The target is a type II toxin-antitoxin system RelE/ParE family toxin from Thermodesulfobacteriota.

Target sequence: MKKVIFYETMAGKSPVEDFLDSLSSKQAQKAAWVFCLIEELQIVPTKYLKKLVDTDDIWEVRIDFANDIFRFLGFFDGAELIILNHSCPKTILQ

Starting nanobody (VHH), numbered sequentially along the chain: QVQLVESGGGLVQVGGSLRLSCVVSGSIRTILLMGWYRQAPGKRREMVADIIGKSSINYAGSVKGRFTISRDNAKKTSYLQMNNVKPEDTGVYYCRLLASSSYWGQGTQVTVSS

The predicted pose of the binder on its target:
């Protein structure tokens, strides 16, 4: 079973956690559901988790809710998916 | 290091009540999800109840109206109040936390007897 980790700096700051804390109830539900799904499935559909081509094994967590598009970038360390940053790329369609 | 410890499991009669506790030790900042899952022998672990974000509470259909999840942020504790228990509620109950990472407790056994 995979484990999702939200990166935290030495100073104890985590832009990813701060972003997640700012979400509405419905957005938070979708985000939690996607992260839980990633941990539970051996093969995660690419609509939720995709390895980015031509990168040094960077993975993208993909969360779509209504008109909101959330993307998180991370990498695997063994079975641990370490989420480094987040974005809301309104202009990115794939 | 963050650890989750469940307690309050045991034997309970059909129609009875039981309260499970999950104490979080260690430092955490933001809690995205705090919840309870259960697993009966030979079955997949299933969600029972969770609190997502600040106040979004969800229940599995099989426990809705009978179980209540709550939390005490000062004590870093999650509770699962189990009322009117049924034989199908028998299983190992796991506390789950999604915060800086995904954490699971070791589990506490709940056995419903007639």
């Amino acid at each position: 079973m995979k484990k999702v980790i939200f990166y935290e700096t030495m100073a104890g700051k985590s832009p990813v956690e701060d972003f997640l804390d700012s979400l509405s109830s419905k957005q938070a539900q979708k985000a939690a559901w996607v992260f839980c799904l990633i941990e539970e499935l051996q093969i995660v559909p690419t609509k939720y988790l995709k390895k980015l081509v031509d990168t040094d094994d960077i993975w993208e967590v993909r969360i779509d809710f209504a008109n909101d598009i959330f993307r998180f970038l991370g990498f695997f360390d063994g079975a641990e998916l370490i989420i480094l940053n987040h974005s809301c790329p309104k202009t990115i369609l794939q | 290091q963050v650890q989750l410890v469940e307690s309050g499991g045991g034997l309970v009669q059909v129609g009875g009540s039981l309260r499970l506790s999950c104490v979080v030790s260690g430092s955490i900042r933001t809690i995205l999800l705090m919840g309870w899952y259960r697993q009966a022998p030979g079955k997949r672990r299933e969600m029972v109840a969770d609190i997502i974000g600040k106040s979004s509470i969800n229940y599995a259909g099989s426990v809705k109206g009978r179980f209540t999840i709550s939390r005490d942020n000062a004590k870093k504790t999650s509770y699962l109040q189990m009322n009117n228990v049924k034989p199908e509620d028998t299983g190992v109950y796991y506390c789950r936390l999604l915060a800086s990472s995904s954490y699971w407790g070791q589990g506490t056994q709940v056995t419903v007897s007639s």

All the structures and binding effects described here are computed predictions, and none is a measurement.

Q: Is the nanobody swap I52->L predicted to favour binding or disfavour it?

A: It disfavours it, so the starting sequence remains the baseline. I52, in CDR2, rests against A28, Q29 and A32 on a target helix. With leucine, the model cannot place the nanobody reliably. Both side chains are hydrophobic and equal in size, but they branch at different carbons, so this patch may be sensitive to shape.

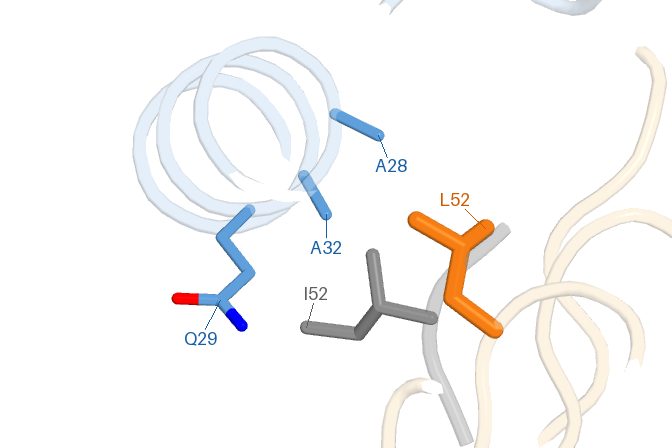
I52->L laid onto the baseline pose near target A28, Q29 and A32, with the old side chain gray, the new one orange and target residues blue. Throughout, dashed lines are the polar contacts of just the one model drawn; the text goes by what most predictions agree on, which may be fewer bonds.

Q: Does the S101->V design lose predicted affinity for the target?

A: Yes, affinity is lost. In CDR3, S101 hydrogen-bonds to the backbone of target V4 and lies against I5, both on a strand. Valine has no hydroxyl to make that bond, which may be why this design has no dependable binding pose.

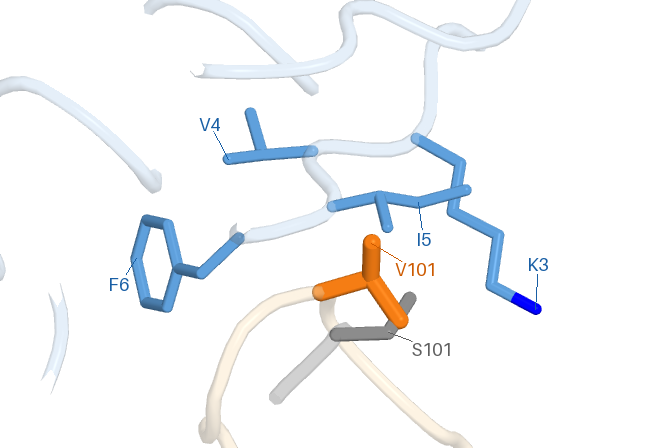
S101->V laid onto the baseline pose beside target K3, V4, I5 and F6.

Q: Where does the prediction put S100->F with S101->H: stronger binder, weaker binder, or no change?

A: Weaker binder. In the baseline, S100 makes a backbone-to-backbone hydrogen bond with target F6, while S101 holds V4 and I5. With two rings in place of the serines, the pose becomes uncertain. They may crowd CDR3 where it runs along the target strand, though neither can be blamed alone.

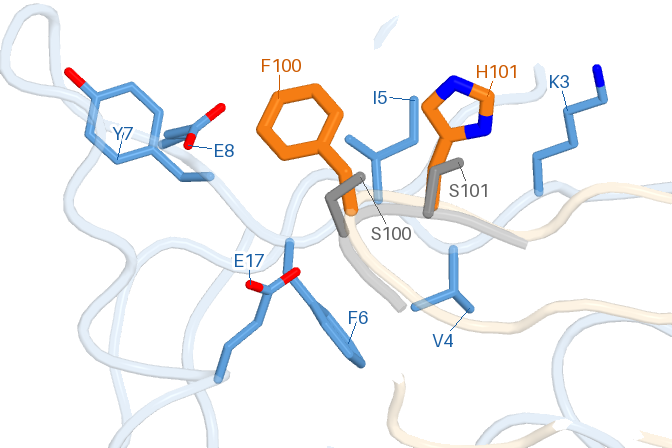
S100->F and S101->H alongside the target stretch from K3 to E8, and E17.

Q: Is S100->A expected to enhance binding to the target?

A: No, it reduces predicted binding, and no clear pose emerges. The bond from S100 to target F6 uses backbone atoms that alanine also has, so the contacts do not explain the loss. A polar side chain may suit this part of CDR3 better.

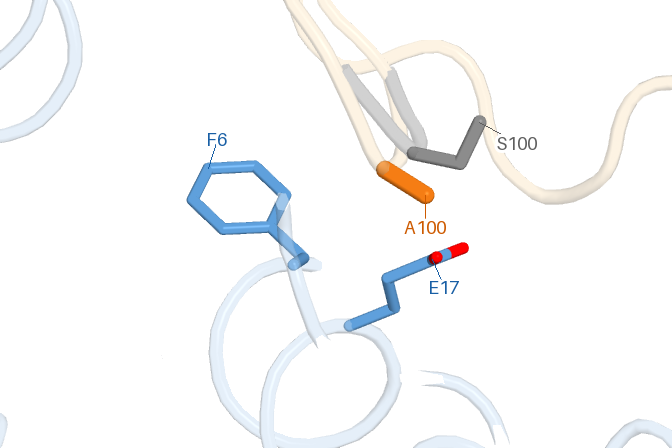
S100->A laid onto the baseline pose near target F6 and E17.

Q: In the model, do K54->N and N58->T together favour binding or disfavour it?

A: They disfavour it. Both CDR2 positions are peripheral in the baseline, with K54 grazing target D21 and N58 grazing Q29, yet the new design has no settled placement. Removing a positive charge near an aspartate could matter, but such light contacts explain little and the two swaps cannot be separated.

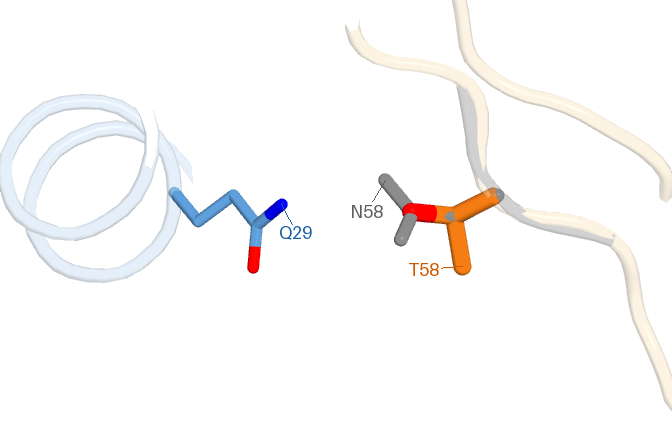
N58->T laid onto the baseline pose next to target Q29.

Q: Does S102->A cost the nanobody any predicted affinity?

A: Yes, affinity is lost. S102, in CDR3, pairs its backbone with that of target V4 and also hydrogen-bonds to E39. The alanine design cannot be positioned with confidence. The hydroxyl is gone, but the trouble could equally lie in how alanine affects the loop's shape.

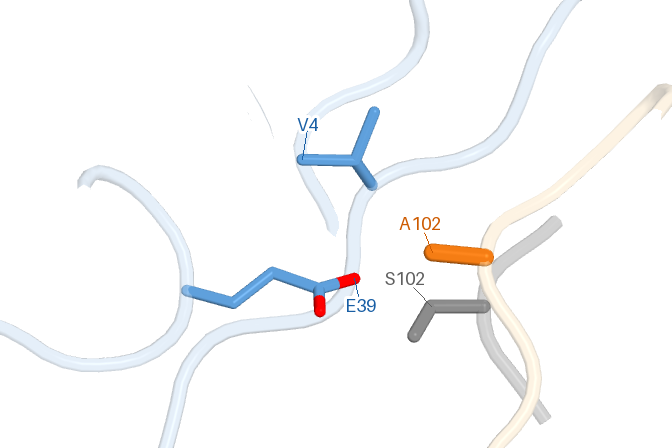
S102->A with target V4 and E39.

Q: Is G53->R with Y103->F predicted to give a stronger binder, a weaker binder, or no change?

A: A much stronger binder, and both swaps go into a new baseline. G53, in CDR2, has no consistent contact with the target. R53 hydrogen-bonds to the backbone of target L20 and D21, leans on D21 and forms a salt bridge with it. These residues lie near the end of a helix, where free carbonyls suit arginine's many hydrogen-bond donors.

In CDR3, Y103 only brushes target K3, and F103 makes no lasting contact. The contacts point to the arginine, although this design alone cannot divide the credit.

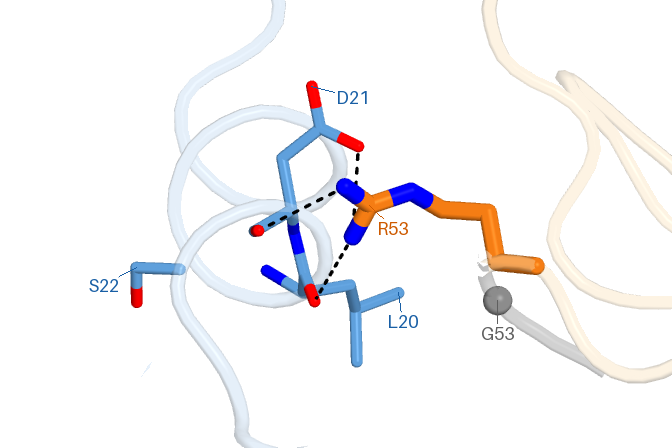
G53->R with target L20, D21 and S22.

Q: Do R29->Y and S100->Y together enhance modelled binding?

A: No, they reduce it sharply, leaving no trustworthy pose. In the baseline, R29 of CDR1 hydrogen-bonds to the backbone of target G12 and forms a salt bridge with E17, while S100 pairs with F6. Tyrosine removes the charge at one site and adds bulk at the other, and either could be responsible.

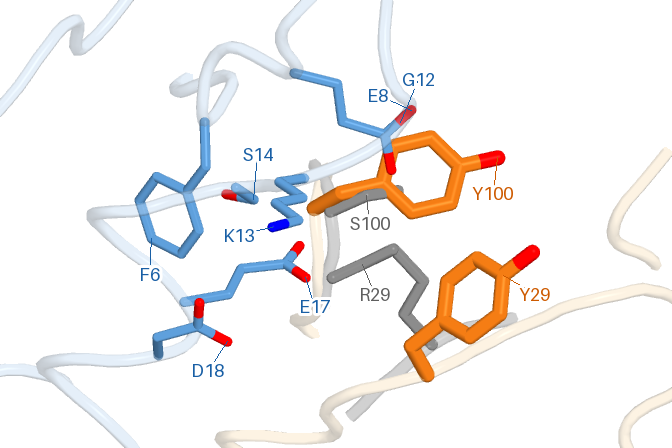
R29->Y and S100->Y among target F6, E8, G12, K13, S14, E17 and D18.

Q: Are R53->S and S102->N together expected to favour binding or disfavour it?

A: They strongly disfavour it, and the model finds no convincing arrangement. Serine lacks the reach and charge that R53 brings to target L20 and D21. Asparagine, meanwhile, enlarges the position that bonds to V4 and E39. Losing the arginine is a plausible cause, but the second swap may contribute.

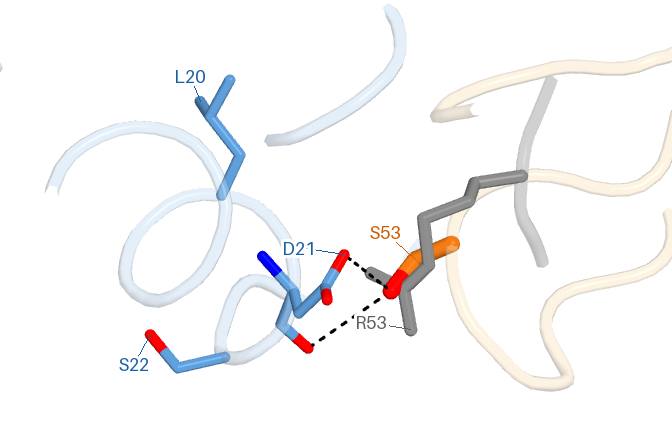
R53->S with target L20, D21 and S22.

Q: Does the S100->N design lose affinity in the prediction?

A: No, affinity is about preserved, and the baseline keeps its serine. N100 makes the same backbone hydrogen bond to target F6 as S100. Given the alanine result, a small polar residue seems to suit this position, perhaps by supporting the conformation of CDR3.

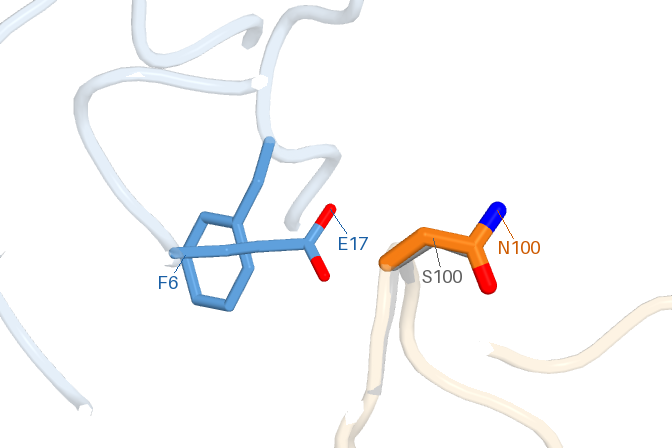
S100->N with target F6 and E17.

Q: Which predicted bin does N58->Q belong in: stronger binder, weaker binder, or no change?

A: Weaker binder. In this baseline, N58 of CDR2 hydrogen-bonds to target Q29, whereas Q58 merely rests against it. Glutamine carries the same amide on a chain one carbon longer, so it may be less well placed for this part of the interface.

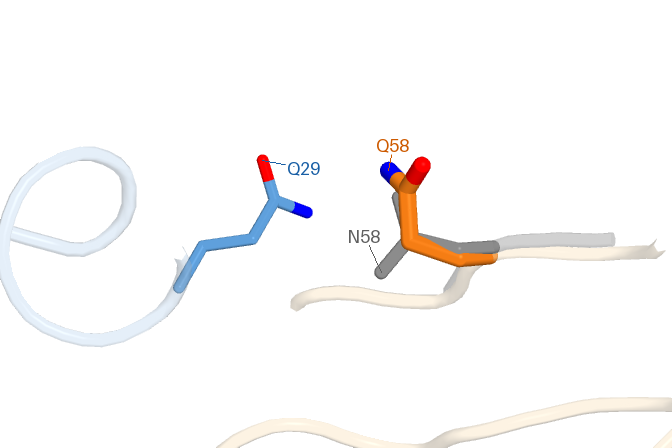
N58->Q with target Q29.

Q: Is L32->A with N58->S predicted to enhance binding?

A: No, it greatly reduces binding, and the pose is unresolved. In the baseline, L32 of CDR1 sits against target A32, and N58 bonds to Q29. Both replacements are shorter, so the design may lose hydrophobic contact and polar reach at once. Their separate effects are unknown.

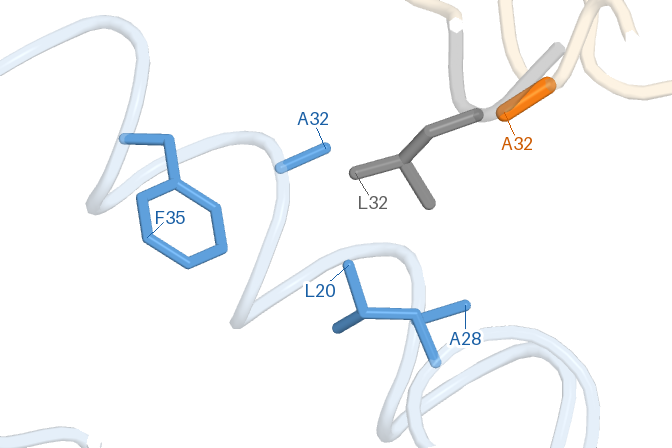
L32->A laid onto the baseline pose near target L20, A28, A32 and F35.

Q: Does T30->R favour computed binding or disfavour it?

A: It favours it, and this design becomes the baseline. T30, in CDR1, simply lies against target D21. R30 stretches along E17 and forms salt bridges with both D18 and D21. This helix face is acidic, so a long, positively charged side chain is a natural match. The gain comes even though the nanobody's L98 loses its packing against target F6.

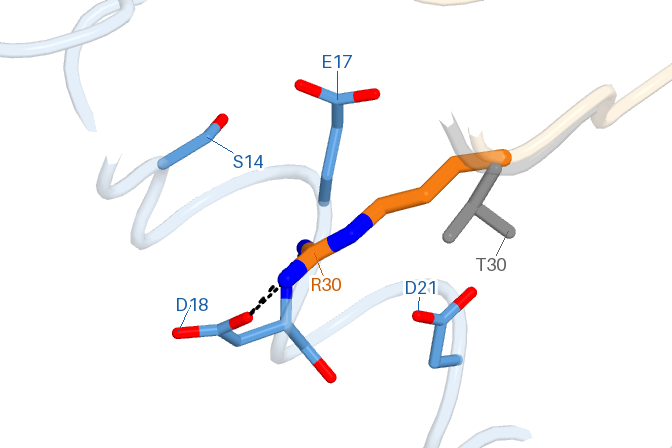
T30->R with target S14, E17, D18 and D21.

Q: Is the R53->V design expected to lose affinity?

A: Yes, a great deal is lost. R53 now hydrogen-bonds to the backbone of target L20, D21 and L23 and packs against A28, while V53 keeps no stable contact. Valine is short and its side chain donates no hydrogen bonds. As a single swap, this shows how much the prediction depends on the arginine.

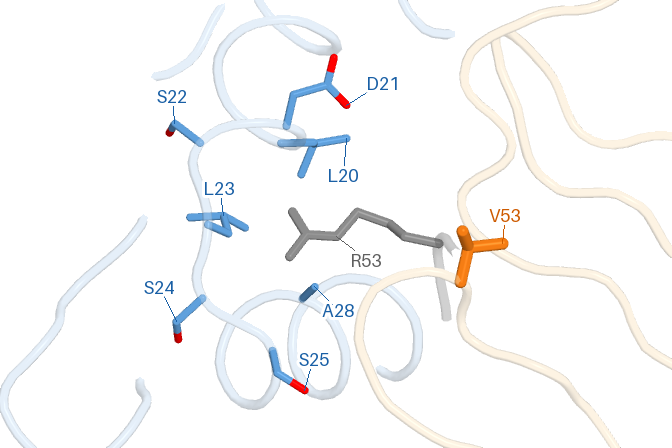
R53->V with the target stretch from L20 to S25, and A28.

Q: By prediction, is S102->G a stronger binder, a weaker binder, or no change?

A: Essentially no change, so serine stays. In this baseline, S102 hydrogen-bonds to target E39. G102 instead makes a backbone bond with V4, and the neighbouring S101 gains packing against I5. The hydroxyl is therefore dispensable here. Glycine's flexibility may allow a compensation that alanine does not, although alanine is tested on an earlier baseline.

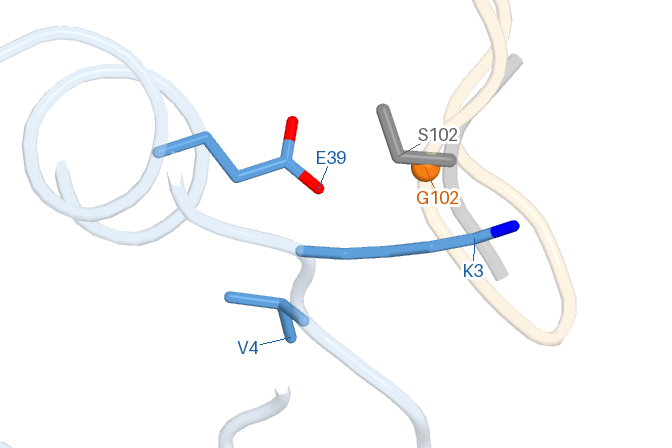
S102->G with target K3, V4 and E39.

Q: Does S56->N enhance predicted binding to the target?

A: Yes, it enhances binding and is carried into the baseline. S56, in CDR2, makes only glancing contact with target Q29. N56 hydrogen-bonds to Q29 and to both the backbone and side chain of S25. Its amide reaches farther and can both donate and accept, which probably suits these polar neighbours.

Elsewhere, the nanobody's R30 gains a bond to the backbone of target E17 and packing against D18, while N58 gives up its bond to Q29.

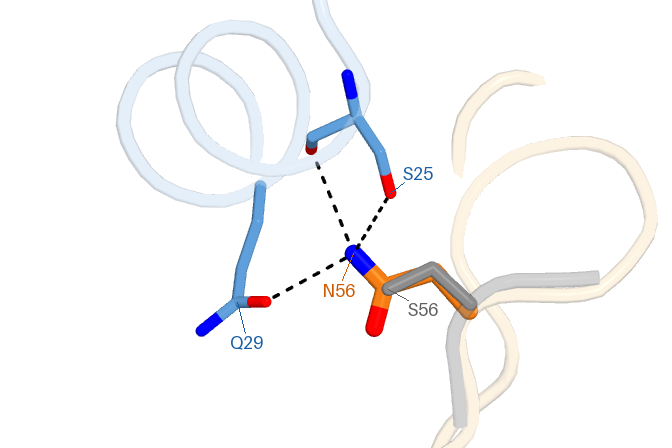
S56->N with target S25 and Q29.

Q: Is R53->E modelled as favouring binding or disfavouring it?

A: It heavily disfavours it. In the baseline, R53 bonds to the backbone of target L20, D21, L23 and S24 and lies against A28. E53 bonds to S25 and touches A28 and Q29, but a carboxylate cannot donate to backbone carbonyls, and nearby D21 probably repels it.

CDR1 also rearranges. R29 picks up contacts with target E17 and D18, including a salt bridge to D18, while R30 loses its backbone bond to E17 and its packing on both.

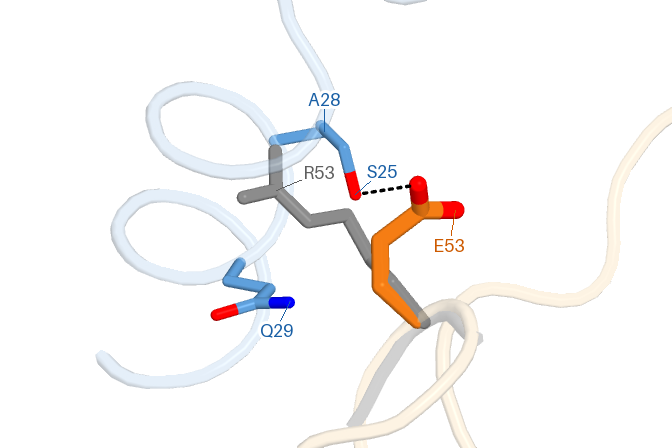
R53->E, with the baseline binder laid onto the new pose, near target S25, A28 and Q29.

Q: Does the R53->G design lose computed affinity?

A: Yes, and the loss is large. Glycine makes no persistent contact, so the arginine's backbone bonds and its packing against target A28 disappear. R30 shifts from its backbone bond and packing at target E17 and D18 to L20, and R29 gains a salt bridge with D18, but these do not compensate. Because F103 is still present, this return to the starting residue supports R53 as the main source of their joint gain.

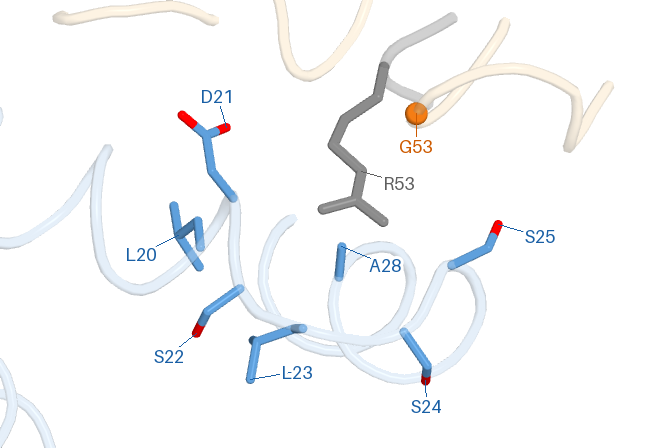
R53->G with the target stretch from L20 to S25, and A28.

Q: Where does R53->K with L98->P fall in the prediction: stronger binder, weaker binder, or no change?

A: A far weaker binder, with no credible pose. Lysine keeps the positive charge but lacks the broad guanidinium group with which R53 bridges several target carbonyls. L98 only skims target A32, F35 and C36, yet proline could distort CDR3. Either swap may do the damage, so lysine alone is not ruled out.

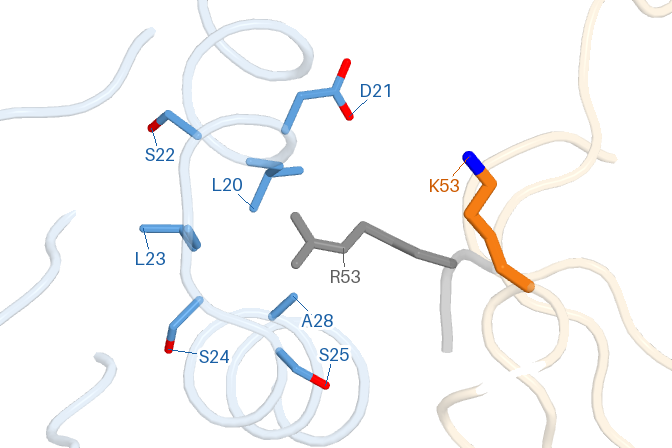
R53->K laid onto the baseline pose beside the target stretch from L20 to S25, and A28.

Q: Which design comes out best overall?

A: The one combining T30->R, G53->R, S56->N and Y103->F. It is predicted to bind far better than the starting nanobody, and its interface is modelled with confidence.

Final sequence: QVQLVESGGGLVQVGGSLRLSCVVSGSIRRILLMGWYRQAPGKRREMVADIIRKSNINYAGSVKGRFTISRDNAKKTSYLQMNNVKPEDTGVYYCRLLASSSFWGQGTQVTVSS

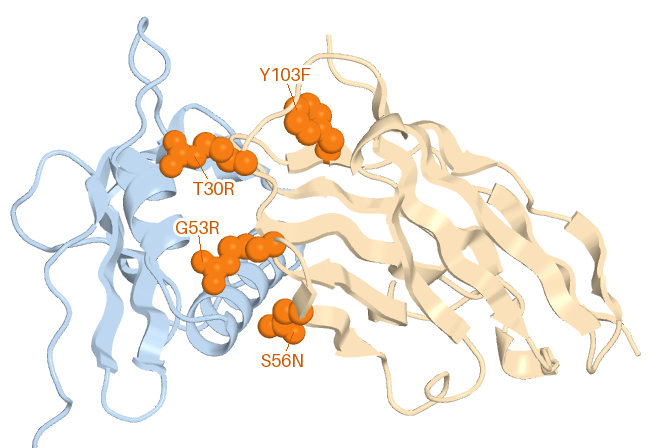
The whole final complex, with the target pale blue, the binder pale orange and the side chains that differ from the start as orange spheres.

Q: What does this target want from a binder?

A: The predictions favour arginine at binder position 53, bonding to the target backbone at L20, D21, L23 and S24. They also favour arginine at 30, facing the acidic E17, D18 and D21, and asparagine at 56, bonding to S25 and Q29.

Beside these, the binder's hydrophobic L32, L33 and I52 cover target F6, A28, Q29 and A32. Binder D50 and N58 meet target W33, R96 forms salt bridges with E39 and E40, and framework W104 rests on M1. Of these binder residues, only I52 and N58 are swapped singly, and neither tolerates the close relative tried. Along the target strand, the predictions favour small CDR3 residues: serine or asparagine at 100, serine at 101, and serine or glycine at 102.

They disfavour valine, glutamate or glycine at 53, alanine at 100 or 102, and valine at 101. Aromatic residues at 29, 100 or 101, alanine at 32 and proline at 98 also appear in designs with weaker predicted binding, though only in paired swaps, so those cautions are less certain.